User: A phenylalanine near the end of the target chain offers its ring to the binder, right beside a glutamate on the same strand. The target is a DUF4279 domain-containing protein from Mesorhizobium, and the binder is a 78-residue minibinder.

Target: MTRITAFLSVRSETLAPHEISDLLEMDADRDVIKGSERTPPQLRPKYHGWNISCRFDDYVDLDLAIRELALRLGEKVENLFRLRNHDQVSEICVSVAIAPEHEKIPLFFSRETIAFLGKIGASLDIEYFPE

Starting binder: MEVYKGTVYYPDGSTLELEVIKDGDKYTYEGSDLEIFEAIVKLVREDVKNFGLDALEVAKFFKMNYDVAKAIVKLIKQ

Backbone model:
């Protein structure tokens, strides 16, 4: 059972997910289409979204979870570095979702993790989910 | 019979209160707007099929509490 998932999201009002994939040279795990009519109006996406994730069955360190995203990107991090200043990119976000059972996780981020987030221009969002 | 209670949080700060009720092999829903809730379940089914989402990802992407996300995923997989 997944306890922690780390996500990397690239959002754009104008770049479709396949265009983001082309620029990154990497496919997304999940696409979000801006304005998709399949969604109720209350949930309708305001941005296109390109998303990848890394799942963990245990409560791992948040640093490890984020570093696994960096390892998954590998050399593609350079494409994301260039994309960070693209005028059509609205947001790059790294987030960590934590299942509600335990909330005692160290808030430690290594120099390597901080450098990674800074390089790609990502915000960091840590979310505890309610039961 | 199992009852899973929860909330969907809309971007404007409003909420949808809902229950997922499991009675044997059958799931039913109760809430303030069943039409919208059924639309959400349909979206979750499509995204689980297309992207292989698990319960934690459903909770994050669809803005619901974890227990409801788990119930919906179980319903989809039965």
């Amino acid at each position: 059972m997944t306890r922690i998932t780390a996500f990397l999201s690239v959002r754009s009002e104008t770049l479709a997910p396949h265009e983001i994939s082309d620029l990154l040279e990497m496919d997304a795990d999940r696409d979000v289409i801006k304005g998709s009519e399949r969604t109720p109006p209350q949930l309708r996406p305001k941005y296109h979204g390109w998303n990848i994730s890394c799942r963990f069955d245990d409560y791992v360190d948040l640093d490890l979870a984020i570093r696994e995203l960096a390892l998954r990107l590998g050399e593609k991090v350079e494409n994301l570095f260039r994309l960070r200043n693209h005028d059509q990119v609205s947001e790059i976000c790294v987030s960590v979702a934590i299942a509600p059972e335990h909330e005692k996780i160290p808030l430690f981020f290594s120099r390597e993790t901080i450098a990674f987030l800074g390089k790609i221009g990502a915000s960091l969002d840590i979310e505890y989910f309610p039961e | 019979m199992e009852v899973y209670k929860g909330t969907v949080y809309y971007p404007d700060g409003s909420t949808l209160e809902l229950e997922v009720i499991k009675d044997g092999d059958k799931y039913t829903y109760e809430g303030s707007d069943l039409e919208i809730f059924e639309a959400i379940v349909k979206l979750v089914r499509e995204d689980v099929k297309n992207f292989g989402l698990d319960a934690l990802e459903v909770a994050k992407f669809f803005k619901m509490n974890y227990d409801v996300a788990k119930a919906i995923v179980k319903l989809i997989k039965q």

What does changing the binder's tyrosine 66 to histidine do?

Reply: Every structure and effect described here comes from a computed model of the interface, not from measurement. Tyr66, in helix 3, rests against the target's Ala99 and Pro100 and shares a backbone hydrogen bond with Pro130. Predicted affinity is about level after the replacement. Histidine keeps Ala99 and trades the proline contacts for Phe129, perhaps an even exchange. The starting design remains the incumbent, the best so far, on which the next trial builds.

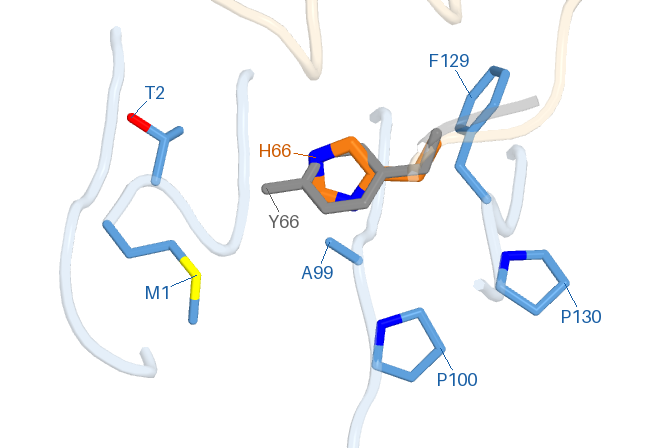
Tyrosine 66 to histidine near target Ala99, Pro100 and Phe129, with the old side chain gray, the new one orange and target residues blue. Only one of the repeated predictions is pictured each time, with dashes for its possible hydrogen bonds; only those that persist from model to model count as bonds in the text.

User: And asparagine 65 to tyrosine?

Reply: This loop asparagine hydrogen-bonds to the backbone of target Glu131. The predicted effect is neutral. Tyrosine only grazes Pro130 and Glu131, which suggests that the bond is dispensable.

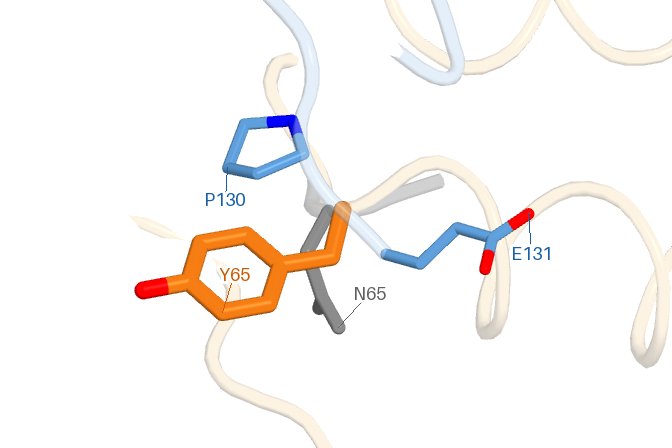
Asparagine 65 to tyrosine, beside target Pro130 and Glu131.

User: What about phenylalanine 51 to serine?

Reply: Phe51, in helix 1, leans on target Arg30. Predicted affinity hardly moves. Serine just brushes the target's Asp29 and Arg55, so the ring seems to contribute little.

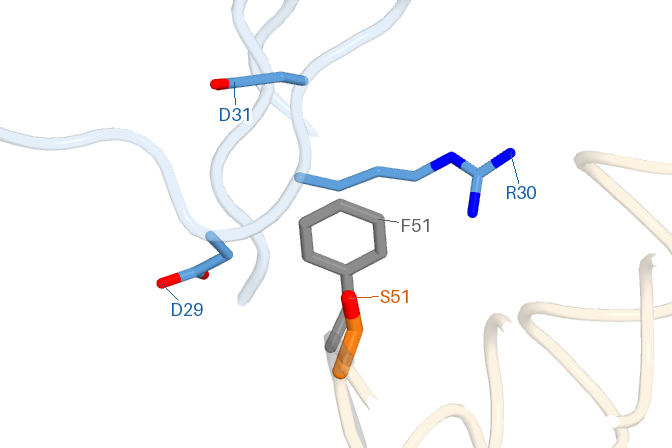
Phenylalanine 51 to serine, with target Asp29, Arg30 and Asp31.

User: How does alanine 59 to tyrosine fare?

Reply: Ala59, in helix 2, touches target Phe129. The variant is predicted to bind about as well as the incumbent. Tyrosine hydrogen-bonds to target Glu127, but binder Lys60 loses its contact with Phe129, and such losses may cancel the gain.

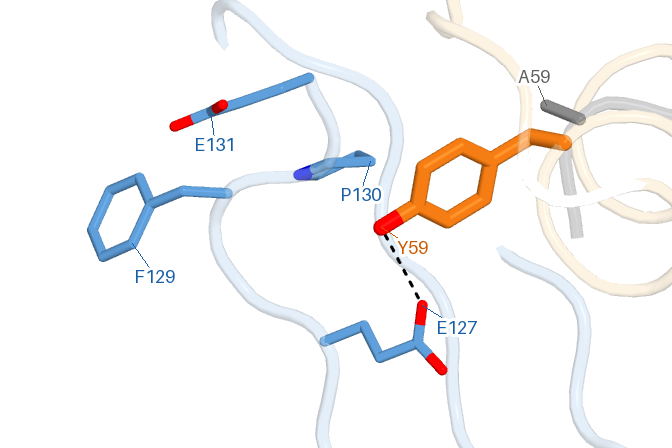
Alanine 59 to tyrosine, near target Glu127 and Phe129.

User: What if we shorten glutamate 46 to aspartate?

Reply: Glu46 forms a salt bridge from helix 1 to target Arg38. Predicted affinity holds steady. The shorter acid scarcely reaches the arginine, so that bridge probably matters little.

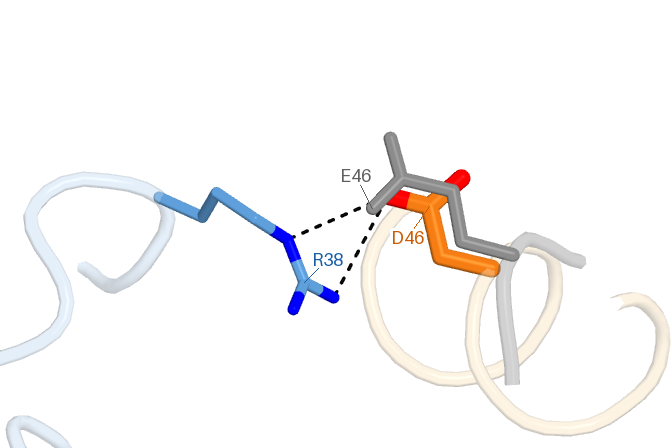
Glutamate 46 to aspartate, with target Arg38.

User: And phenylalanine 51 to tryptophan?

Reply: This enlarges the ring lying against target Arg30, with essentially no predicted effect. Tryptophan spreads across Asp29, Arg30 and Asp31, but covering more of this charged patch apparently earns nothing.

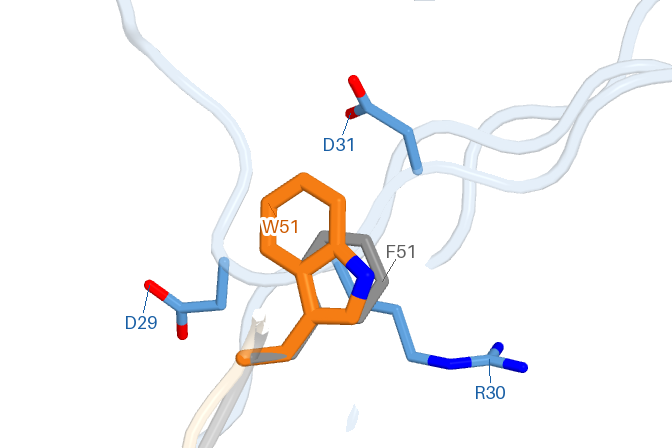
Phenylalanine 51 to tryptophan, alongside target Asp29, Arg30 and Asp31.

User: What about leucine 43 to isoleucine together with phenylalanine 51 to tyrosine?

Reply: The binder's Leu43, in helix 1, contacts target Arg38 and Thr39, while Phe51 meets Arg30. The pair leaves predicted affinity much as it is. Isoleucine keeps the same partners and tyrosine adds target Asp29, both conservative changes. The starting design is still the incumbent.

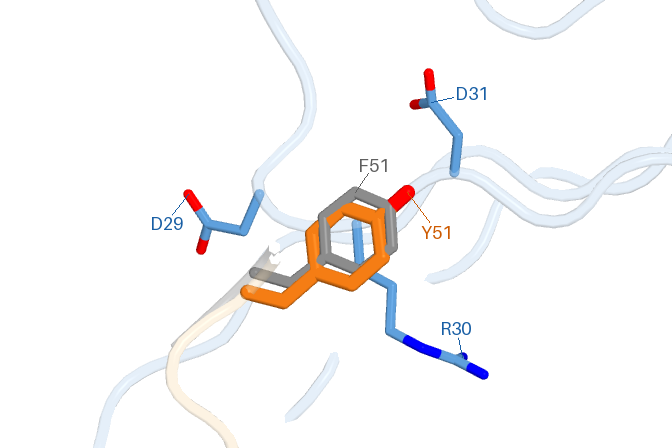
Phenylalanine 51 to tyrosine, with target Asp29, Arg30 and Asp31.

User: What does asparagine 65 to methionine do?

Reply: It replaces the side chain bonded to the backbone of target Glu131. Predicted affinity falls sharply, and the binder cannot be placed reliably on the target. Tyrosine gives up the same hydrogen bond at no apparent cost, so the contacts do not explain this result.

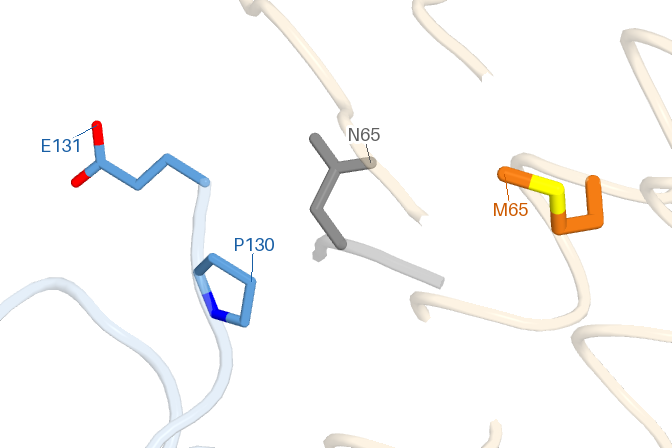
Asparagine 65 to methionine, laid onto the earlier design's pose beside target Pro130 and Glu131.

User: And leucine 56 to glutamine?

Reply: Leu56, in helix 2, nestles among the target's Ile4, Ala97, Ala99 and Phe129. The replacement is predicted to diminish binding. The modelled arrangement is too uncertain to read new contacts from, but a polar amide plausibly suits this nonpolar patch poorly, shedding water without finding good hydrogen-bond partners.

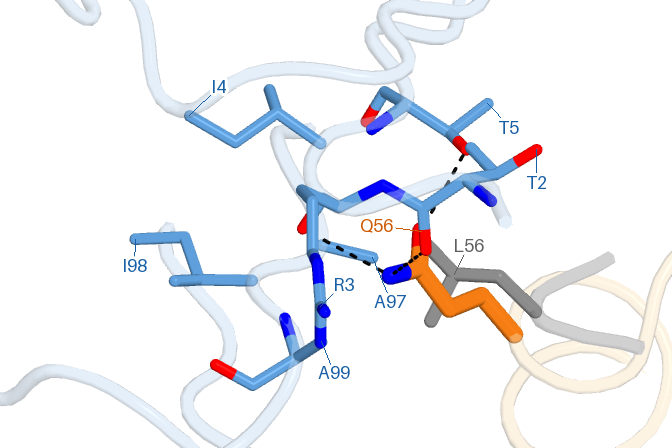
Leucine 56 to glutamine, near target Ile4, Ala97 and Ala99.

User: How about lysine 60 to phenylalanine along with aspartate 67 to serine?

Reply: Lys60, in helix 2, lies against target Phe7 and Phe129 and forms a salt bridge with Glu127. Asp67, in helix 3, touches target Glu131. Predicted affinity rises, and the design with both replacements becomes the incumbent.

Phe60 contacts the target's Phe7, Ser95, Ala97, Glu127 and Phe129, while Ser67 stays against Glu131. Binder Lys63 takes over the bridge to Glu127, and binder Phe61 reaches target Asn51. The new ring probably fills the space by the target's aromatic rings better, and serine may ease repulsion from Glu131, but this trial cannot divide the credit.

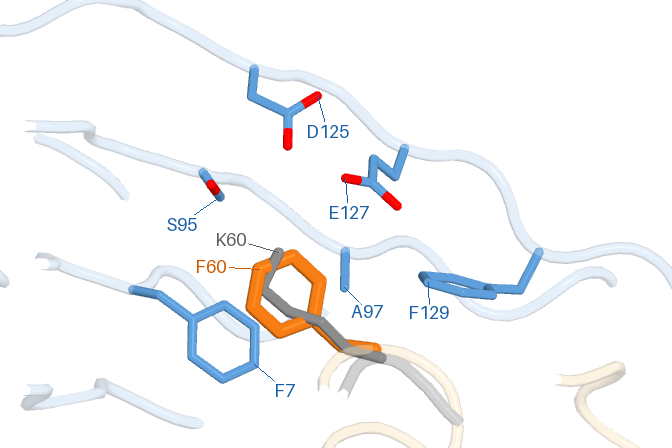
Lysine 60 to phenylalanine, among target Phe7, Ser95, Ala97, Glu127 and Phe129.

User: What happens with proline 11 to threonine?

Reply: Pro11 sits in a loop, in glancing contact with target Gln42. Against the new incumbent, the predicted effect is negligible. Threonine hydrogen-bonds to the backbone of Gln42 and touches target Leu43. These additions may be offset by losing proline's rigidity, and the replacement is not kept.

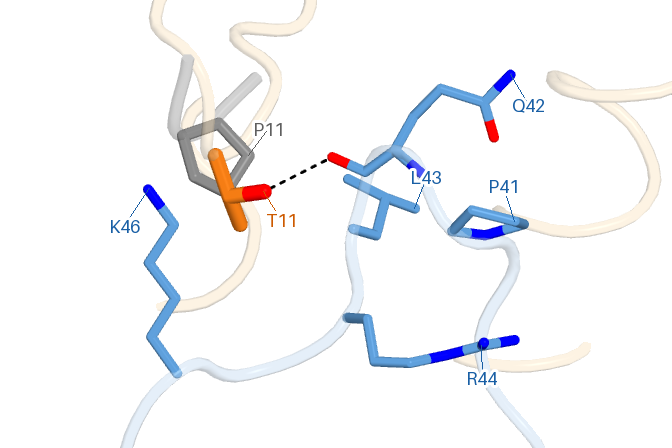
Proline 11 to threonine, near target Gln42 and Leu43.

User: And phenylalanine 51 to tyrosine by itself?

Reply: Phe51 still rests on target Arg30, and predicted affinity stays about the same with the hydroxyl added. Tyrosine again picks up Asp29. Alongside serine and tryptophan, this points to a tolerant position.

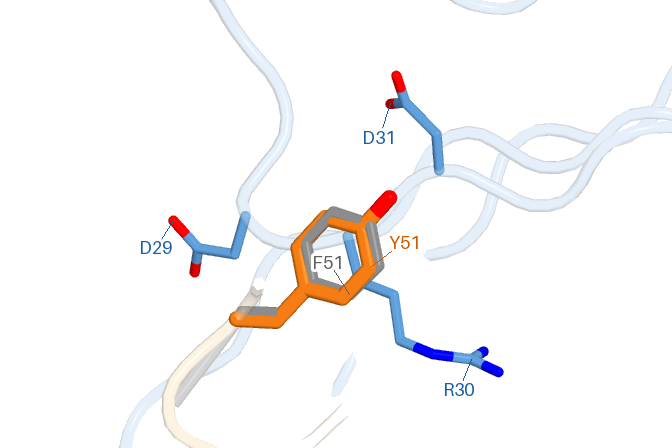
Phenylalanine 51 to tyrosine, beside target Asp29, Arg30 and Asp31.

User: What about glutamate 46 to glutamine?

Reply: This removes the charge that pairs with target Arg38. The variant is predicted to bind about equally well. Glutamine makes a hydrogen bond to the arginine instead and, as with aspartate, the salt bridge appears optional.

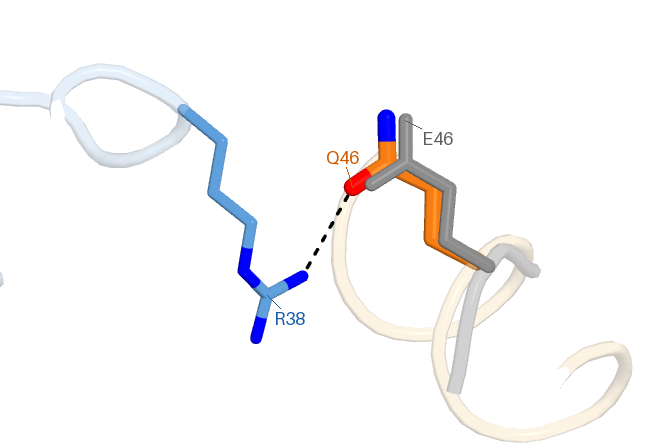
Glutamate 46 to glutamine, with target Arg38.

User: How does phenylalanine 60 to isoleucine fare?

Reply: Phe60 spans the target's strands, touching Phe7, Ser95, Ala97, Glu127 and Phe129. The predicted effect is strongly negative, so phenylalanine stays. Isoleucine no longer reaches Ser95 or Ala97, and the binder also loses the Lys63 bridge to Glu127 and the Phe61 contact with Asn51. Being hydrophobic seems insufficient here: a shorter, branched side chain probably cannot cover the surface as a flat ring does.

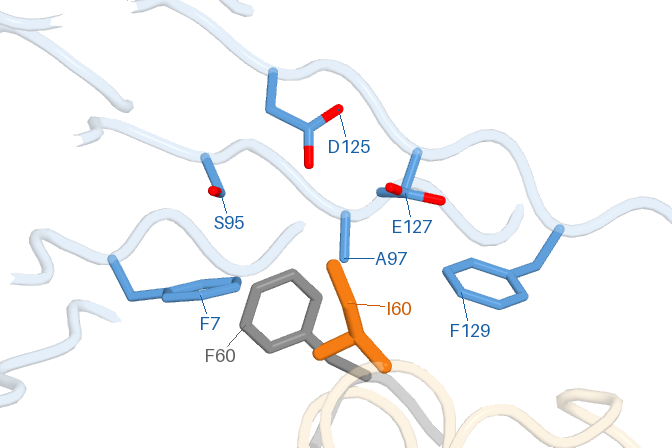
Phenylalanine 60 to isoleucine, among target Phe7, Ser95, Ala97, Glu127 and Phe129.

User: And phenylalanine 37 to alanine?

Reply: Phe37, in helix 1, has no consistent contact with the target. The replacement is predicted to boost binding, and it joins the incumbent. Alanine makes no lasting contact either, so the interface offers no explanation. Removing the bulky ring might change how the helix settles within the binder, but that is conjecture.

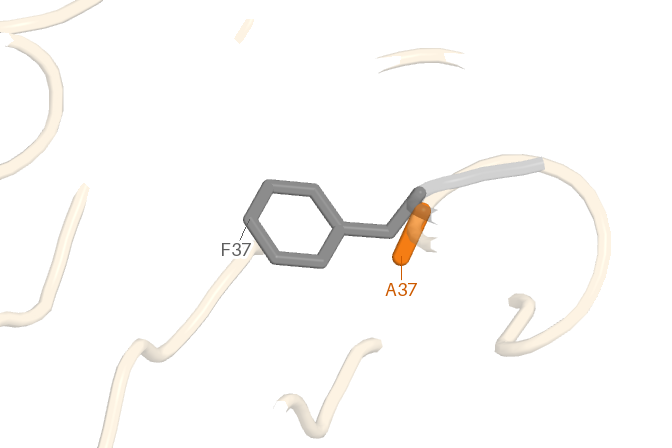
Phenylalanine 37 to alanine, with no target residue close enough to be drawn.

User: What does tyrosine 10 to leucine do?

Reply: Tyr10, in strand 1, lies against the target's Gln42 and Leu43. Predicted affinity increases greatly, making this variant the incumbent. Leu10 touches only target Leu43, but its neighbours now engage: binder Pro11 meets that same leucine, and binder Asp12 settles against Gln42 with a hydrogen bond between their backbones. Elsewhere, binder Asp47 loses its salt bridge to target Arg38. The smaller side chain probably lets the adjoining loop fit closer to the target while preserving a nonpolar contact.

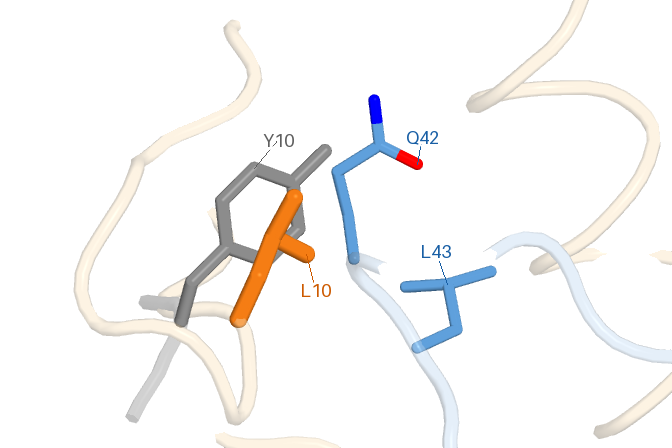
Tyrosine 10 to leucine, beside target Gln42 and Leu43.

User: Which design is best overall?

Reply: It is this incumbent, which is predicted to bind far better than the start. It carries tyrosine 10 to leucine, phenylalanine 37 to alanine, lysine 60 to phenylalanine and aspartate 67 to serine.

Final binder: MEVYKGTVYLPDGSTLELEVIKDGDKYTYEGSDLEIAEAIVKLVREDVKNFGLDALEVAFFFKMNYSVAKAIVKLIKQ

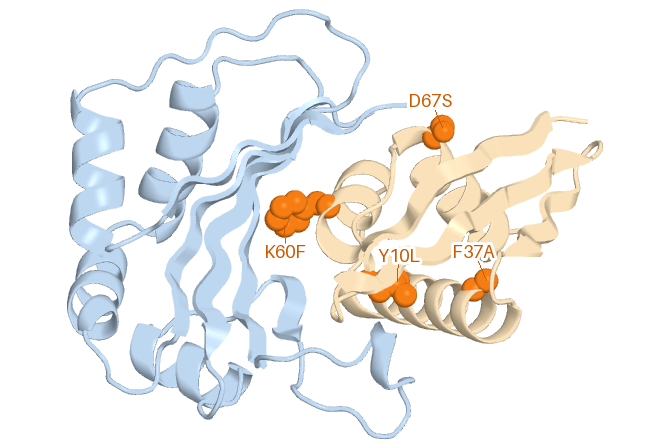
The whole final complex, with the target pale blue, the binder pale orange and the side chains that differ from the start as orange spheres.

User: So what does this target want from a binder?

Reply: The predictions favor a nonpolar face on helix 2 laid across the target's strands, with leucine at binder position 56 against Ile4, Ala97, Ala99 and Phe129, and phenylalanine at 60 against Phe7 and Phe129. At a second patch, around target Leu43, they favor leucine over tyrosine at binder position 10. Alanine is preferred to phenylalanine at 37, while serine at 67 has support only in combination with Phe60.

Polar contacts border the modelled core. Binder Asp54 and Glu57 pair with target Arg55, Asp47 with target Arg30, and Lys63 with target Glu127, though no trial replaces these residues. Binder positions 46 and 51 accept every side chain tried, and extra contacts at 51 bring no predicted gain. The replacements to avoid, by these predictions, are glutamine at 56 and especially isoleucine at 60 and methionine at 65.